# A nanobody on a MoaD/ThiS family protein: a study in side-chain replacement

The target is a MoaD/ThiS family protein from Alphaproteobacteria, and the sequence shown may be one domain of it. Proteins of this family are typically small sulfur carriers.

Target sequence: MKILFFGRLADSLGRELELDVPETGCTVAELRGRLAGAVSSPGVRACIDRVIVADSARVLPHHEVAFVPPLSGG

The binder is a nanobody of 121 residues, numbered sequentially along the chain.

Starting design: QVQLVESGGGLVQAGGSLRLSCAASGFTDPIPFMHWYRQAPGKEREWVAAISVESGPTHYADSVKGRFTISRDNAKNTVYLQMNSLKPEDTAVYYCNVIVRYRDGVMRQYWGQGTQVTVSS

The site is mixed in character. Leu13, Leu17, Leu19, Leu35 and Ala36 of the target offer greasy surface, while Arg15, Glu16, Glu30 and Arg34 bring charge. In the starting design, CDR1 and CDR2 lay over the Arg34 to Gly37 stretch, CDR3 ran along Asp11 to Leu19, and framework residues Glu44 and Trp47 added contacts at the edge.

Structures and outcomes alike are computed; nothing here has been tested at the bench. Each candidate was compared with the current lead, which at first was the starting design.

## 1. Arginine 101 to glutamate

The first candidate carried a single CDR3 mutation, arginine 101 to glutamate. It was predicted to bind far worse, and the lead stood. Arg101's side chain had hydrogen-bonded to the backbone of the target's Asp11 and lain against Leu13. With glutamate, the model gave no reliable placement. The reversed charge, close to acidic Asp11, is a likely reason.

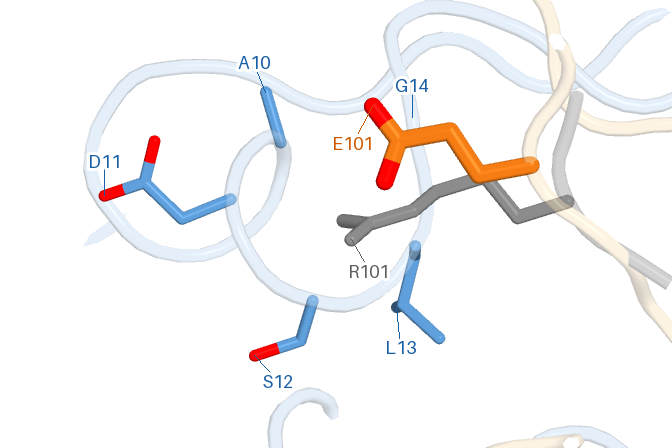
Arginine 101 to glutamate, with the old side chain in gray, the new one in orange and target residues, including Asp11 and Leu13, in blue. Throughout, dashed lines are the polar contacts of just the one model drawn; the text goes by what most predictions agree on, which may be fewer bonds.

## 2. Phenylalanine 33 to threonine

Here phenylalanine 33, in CDR1, became threonine. The candidate scored far below the current lead, which was kept. Phe33 had covered the target's Leu13, Leu35, Ala36 and Ala38. No dependable pose emerged for the mutant, so its contacts cannot be read. Threonine is smaller and more polar, which probably suits this greasy patch poorly.

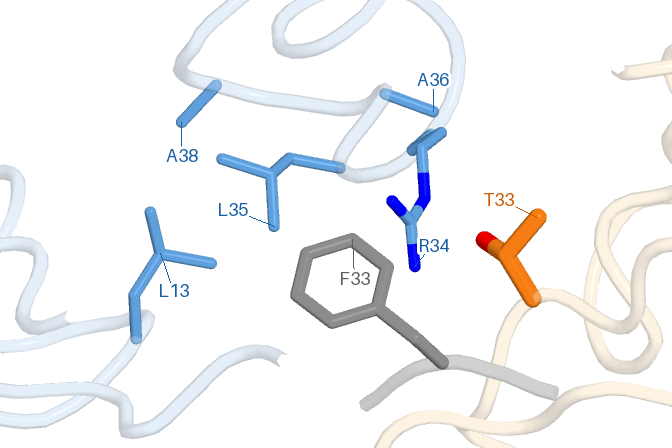
Phenylalanine 33 to threonine, beside the target's Leu13, Leu35, Ala36 and Ala38.

## 3. Arginine 101 to methionine, with glycine 105 to tyrosine

This candidate paired two CDR3 mutations, arginine 101 to methionine and glycine 105 to tyrosine. Computed binding went down sharply, and the lead was unchanged. Arg101 had held Asp11 and Leu13 of the target; Gly105 had paired backbone to backbone with Arg15. The mutant's placement was too uncertain to interpret. Methionine lacks arginine's charge and tyrosine is far bulkier than glycine, but the pair cannot be separated.

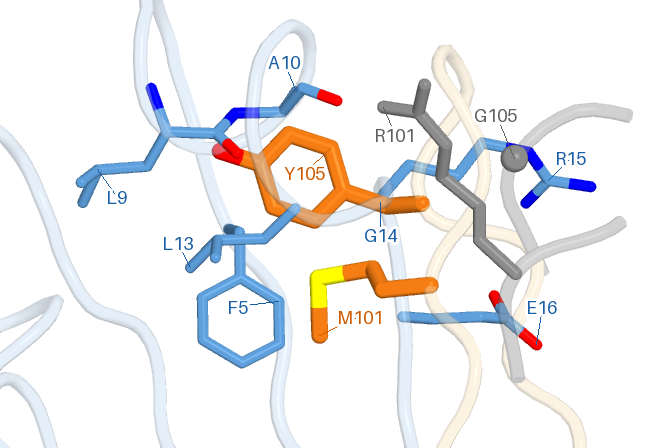
Arginine 101 to methionine and glycine 105 to tyrosine, laid onto the earlier design's pose, near the target's Asp11, Leu13 and Arg15.

## 4. Isoleucine 99 to glutamate

Isoleucine 99, in CDR3, was replaced by glutamate. The result was predicted to bind far worse than the lead, which remained in place. Ile99 had rested on the target's Leu17, one greasy side chain against another. The mutant could not be positioned with confidence. Placing a charge against leucine, with no partner evident, is a plausible cause.

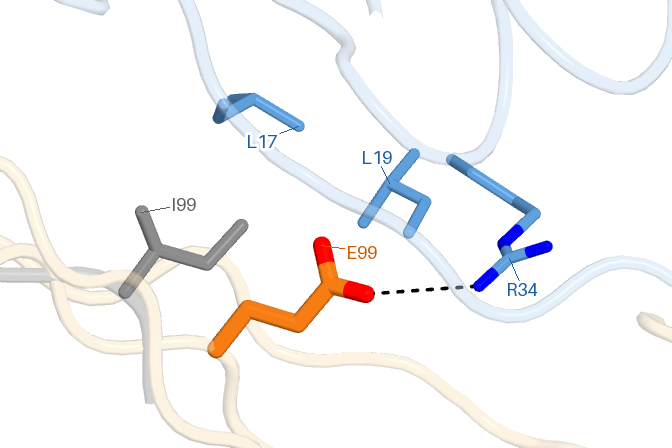
Isoleucine 99 to glutamate, near the target's Leu17, Leu19 and Arg34.

## 5. Phenylalanine 33 to leucine, with arginine 101 to isoleucine

Two loops changed together: phenylalanine 33 to leucine in CDR1 and arginine 101 to isoleucine in CDR3. The candidate scored far below the lead and was dropped. Both original residues had touched the target's Leu13, and Arg101 had also bonded to Asp11's backbone. Once more the model settled on no firm pose. Isoleucine cannot replace arginine's side-chain hydrogen bond, though leucine 33 may share the blame.

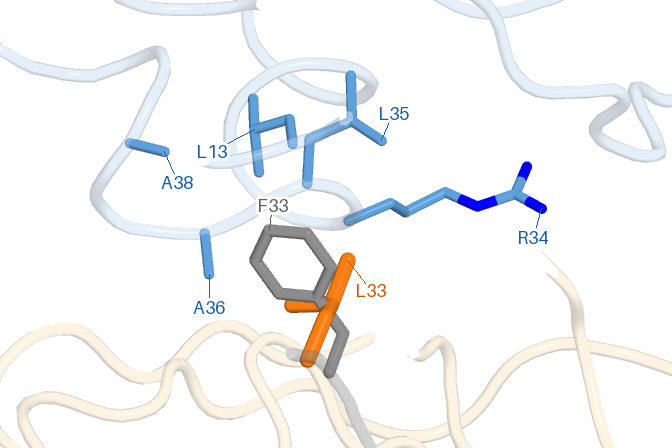
Phenylalanine 33 to leucine, among the target's Leu13, Leu35, Ala36 and Ala38.

## 6. Arginine 101 to isoleucine, with glycine 105 to glutamate

Arginine 101 to isoleucine returned, now joined by glycine 105 to glutamate. Computed binding again fell by a wide margin, leaving the lead as it was. The mutations removed the side chain that had bonded to the target's Asp11 and altered the glycine paired with Arg15. Glutamate could in principle attract Arg15, but without a trustworthy pose there is no sign that it did.

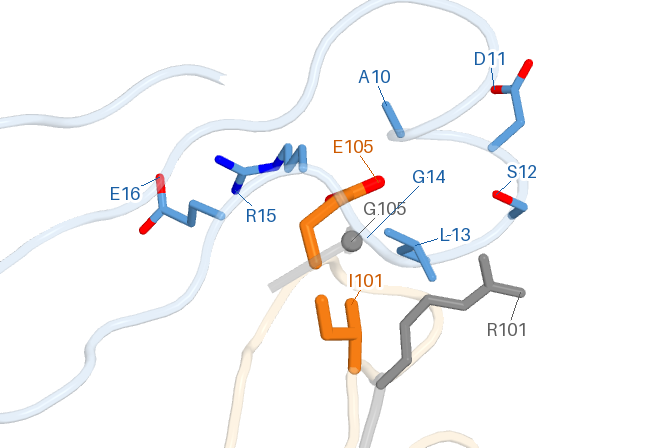
Arginine 101 to isoleucine and glycine 105 to glutamate, laid onto the earlier design's pose, near the target's Asp11, Leu13 and Arg15.

## 7. Proline 32 to leucine

Proline 32, in CDR1, was mutated to leucine. This candidate was predicted to bind far better and became the current lead. Pro32 had made no lasting contact with the target, whereas Leu32 settled against Leu13. Added greasy contact is the likely benefit. It came despite the loss of Arg101's hydrogen bond to the backbone of Asp11.

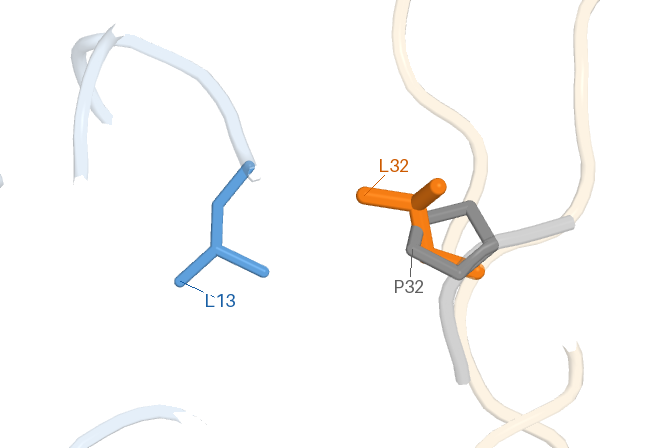
Proline 32 to leucine, beside the target's Leu13.

## 8. Phenylalanine 33 to serine, with arginine 101 to lysine

On the new lead, phenylalanine 33 became serine and arginine 101 became lysine. The candidate scored far below that lead and was set aside. Phe33 still covered Leu13, Leu35, Ala36 and Ala38 of the target, while Arg101 now bonded to the backbone of Ser12 and Leu13. The mutant had no interpretable pose. Serine is small and polar, a probable handicap on this patch; lysine's share is unknown, although it keeps the positive charge.

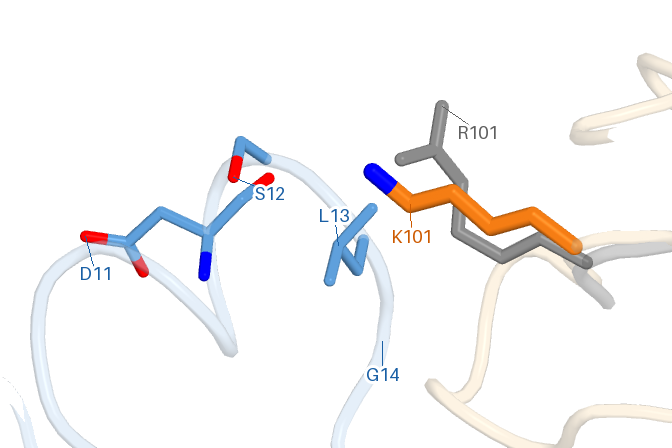
Arginine 101 to lysine, laid onto the earlier design's pose, near the target's Asp11, Ser12 and Leu13.

## 9. Methionine 34 to lysine, with glutamine 109 to glutamate

Methionine 34 to lysine, in CDR1, was combined with glutamine 109 to glutamate, in CDR3. Computed binding went up, and both mutations were carried forward. Residue 34 had no steady target contact before or after. Residue 109 stayed against the target's Leu19 but moved its hydrogen bond from the backbone of Glu18 to that of Asp20. Tyr37 also gained contact with Arg34. Glu109 sits near the like charge of Asp20, so the contacts explain the gain only in part.

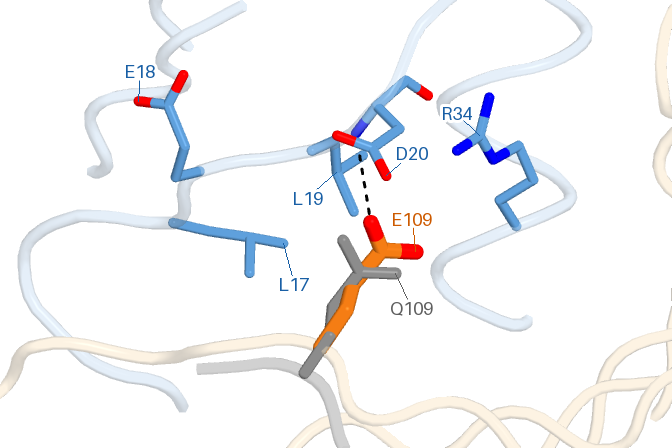
Glutamine 109 to glutamate, near the target's Glu18, Leu19 and Asp20.

## 10. Glycine 105 to serine

Glycine 105, in CDR3, was changed alone, to serine. The candidate was predicted to bind worse, so the lead held. The backbone pairing with the target's Arg15 and Glu16 survived, and serine touched Arg15. Arg101 even regained Asp11 and Leu13, but Asp104's backbone hydrogen bond to Arg15 disappeared. Even a small side chain may be unwelcome in this spot.

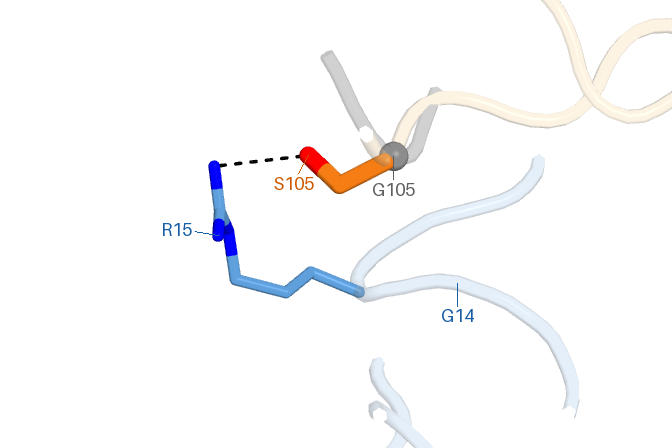
Glycine 105 to serine, beside the target's Gly14 and Arg15.

## 11. Phenylalanine 33 to isoleucine, with proline 57 to alanine

Phenylalanine 33 to isoleucine, in CDR1, was joined by proline 57 to alanine, in CDR2. The pair scored above the current lead and replaced it. Ile33 kept to the target's Leu35 and Ala36 but gave up Leu13 and Ala38; residue 57 only grazed Ala36 in either form. Elsewhere, Arg45 formed a salt bridge with Asp20. That pairing of opposite charges may account for the gain, though neither mutation was tested alone.

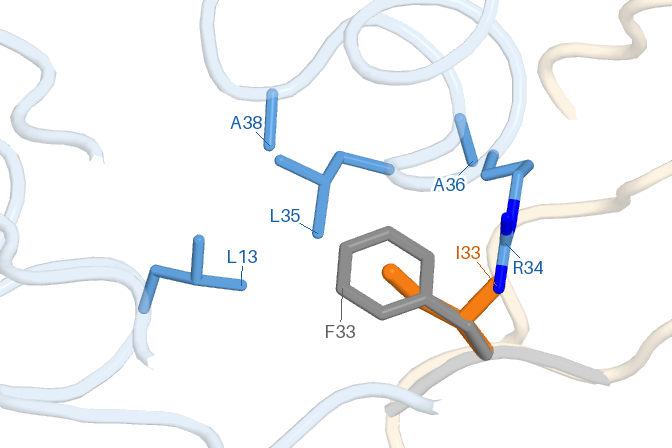
Phenylalanine 33 to isoleucine, among the target's Leu13, Leu35, Ala36 and Ala38.

## 12. Arginine 101 to tyrosine

Arginine 101 was next changed to tyrosine, with nothing else altered. Predicted binding was worse, and the lead was retained. In the lead, Arg101's side chain hydrogen-bonded to the backbone of the target's Leu13. Tyr101 lay against Leu13 and Gly14 instead, without that bond. The extra surface contact apparently did not make up for the lost polar one.

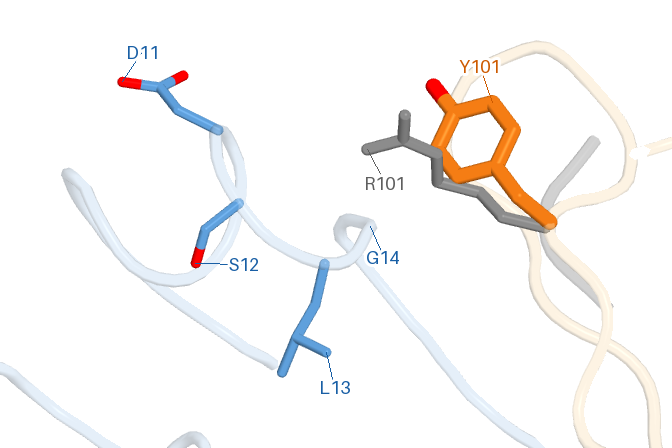
Arginine 101 to tyrosine, near the target's Ser12, Leu13 and Gly14.

## 13. Methionine 107 to leucine, with glutamate 109 to glutamine

Two CDR3 residues changed: methionine 107 to leucine, and glutamate 109 back to glutamine. The candidate scored below the lead, which stayed. Leu107 kept its predecessor's contacts with Phe5, Leu13, Gly14 and Leu17 of the target and added Glu16. Gln109 lost Leu19 and Asp20 and bonded to Glu18's backbone. Tyr37 let go of Arg34, and Glu44 of Thr24. These losses may outweigh Arg101's renewed contacts with Ala10, Asp11 and Leu13.

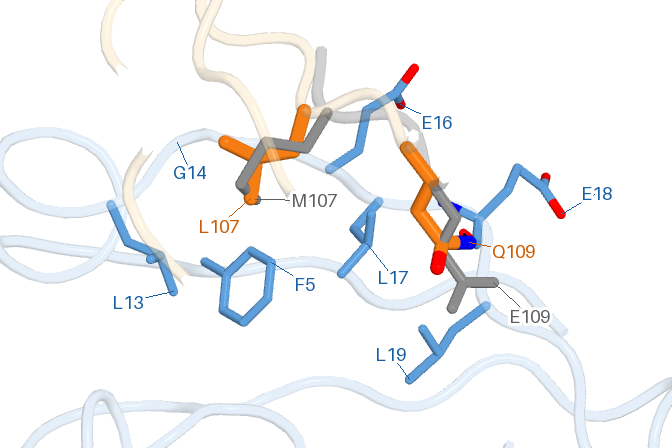
Methionine 107 to leucine and glutamate 109 to glutamine, near the target's Phe5, Leu13, Leu17 and Leu19.

## 14. Isoleucine 99 to arginine, with aspartate 104 to asparagine

This CDR3 pair was isoleucine 99 to arginine and aspartate 104 to asparagine. It was predicted to bind far worse, and the lead did not change. Ile99 had sat on the target's Leu17, and Asp104's backbone had bonded to Arg15. The mutant yielded no credible pose. As with glutamate earlier, a charged side chain facing Leu17 is a likely fault, though asparagine 104 may have contributed.

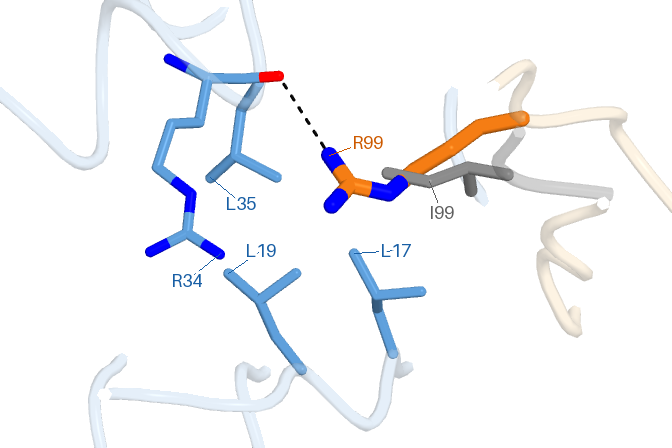
Isoleucine 99 to arginine, near the target's Leu17, Leu19, Arg34 and Leu35.

## 15. Isoleucine 51 to leucine, with glycine 105 to glutamate

Isoleucine 51 to leucine, in CDR2, accompanied glycine 105 to glutamate, in CDR3. Computed binding went down, so the lead was kept. Residue 51 merely brushed the target's Ala36 in both forms. Glu105 kept its backbone pairing and formed a salt bridge with Arg15, yet Arg45's bridge to Asp20, Asp104's bond to Arg15 and Val106's contact with Glu16 all vanished. One new charge pair probably could not repay those losses.

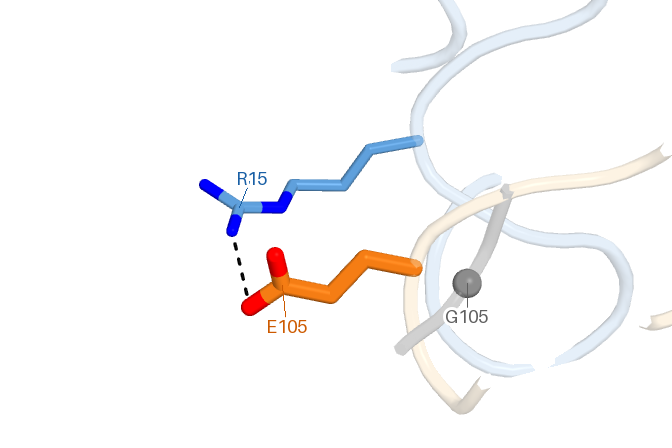
Glycine 105 to glutamate, beside the target's Arg15.

## 16. Isoleucine 33 to tyrosine, with glutamate 109 to glutamine

Isoleucine 33 became tyrosine in CDR1, while glutamate 109 again became glutamine in CDR3. The candidate scored far below the lead and went no further. Tyr33 touched the target's Leu13, Leu35 and Ala36 and hydrogen-bonded to the backbone of the last two, more contact than Ile33 had made. Tyr37's hold on Arg34 and Glu44's on Thr24 were lost. The contacts do not explain so large a drop.

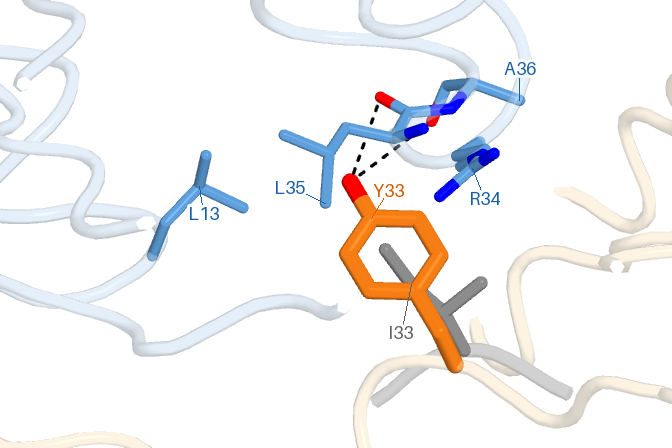
Isoleucine 33 to tyrosine, near the target's Leu13, Arg34, Leu35 and Ala36.

## 17. Arginine 103 to serine, with glutamate 109 to proline

In CDR3, arginine 103 became serine and glutamate 109 became proline. Binding was predicted to be worse, and the lead remained. Residue 103 had no steady contact in either form. Pro109 only skimmed the target's Leu17 and Glu18, losing Leu19 and the bond to Asp20's backbone. Arg45's salt bridge with Asp20 went too. Proline's side chain cannot hydrogen-bond, which may be part of the reason.

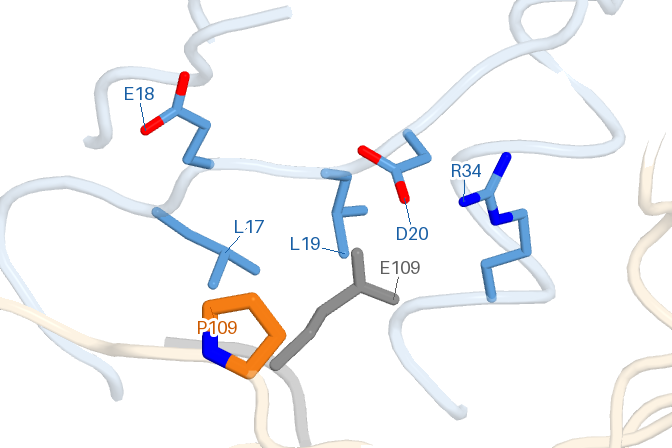
Glutamate 109 to proline, near the target's Leu17, Glu18, Leu19 and Asp20.

## 18. Arginine 101 to histidine, with glycine 105 to histidine

Both arginine 101 and glycine 105, in CDR3, were changed to histidine. The candidate was predicted to bind far worse than the lead, which was unaffected. His101 scarcely reached the target's Leu13 and lost the bond to its backbone. His105 lay on Arg15 but kept only part of the backbone pairing, losing Glu16. Histidine is shorter than arginine and much larger than glycine, so either swap could have hurt.

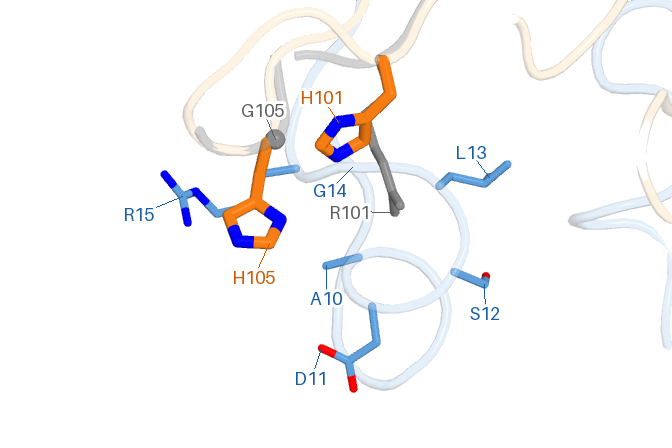
Arginine 101 and glycine 105 to histidine, near the target's Asp11, Leu13 and Arg15.

## The final design

The overall best was the candidate from section 11. It carried leucine 32, isoleucine 33, lysine 34, alanine 57 and glutamate 109, and was predicted to bind far better than the starting design.

Final design: QVQLVESGGGLVQAGGSLRLSCAASGFTDPILIKHWYRQAPGKEREWVAAISVESGATHYADSVKGRFTISRDNAKNTVYLQMNSLKPEDTAVYYCNVIVRYRDGVMREYWGQGTQVTVSS

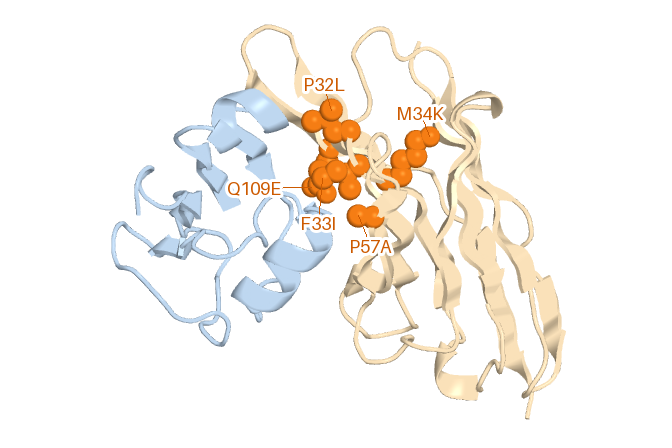
The whole final complex, with the target in pale blue, the binder in pale orange and the side chains that differ from the start as orange spheres.

## What this target wants from a binder

The predictions favor greasy side chains over the target's greasy surface. Leucine at 32 against Leu13 is the clearest case, since it was tested alone. Isoleucine at 99 suits Leu17; glutamate failed there alone, and arginine failed alongside another mutation. Position 33 favors phenylalanine or isoleucine over Leu35 and Ala36. Threonine failed there alone; serine, leucine and tyrosine failed only in company, so their own effects remain uncertain.

At 101, arginine is favored for its side-chain hydrogen bonds to the backbone around Asp11 to Leu13. Glutamate and tyrosine each fell short alone, and no paired replacement did better. Glycine is favored at 105, beside Arg15: serine alone was worse, and larger residues lost in every combination, even glutamate with its salt bridge.

At 109, glutamate is the tentative choice, touching Leu19 and bonding to Asp20's backbone, though it was never isolated. Arg45, paired with Asp20, and Tyr37, resting on Arg34, appear worth preserving. What to avoid is a charge facing Leu17, bulk beside Arg15, and the assumption that more contacts mean stronger predicted binding.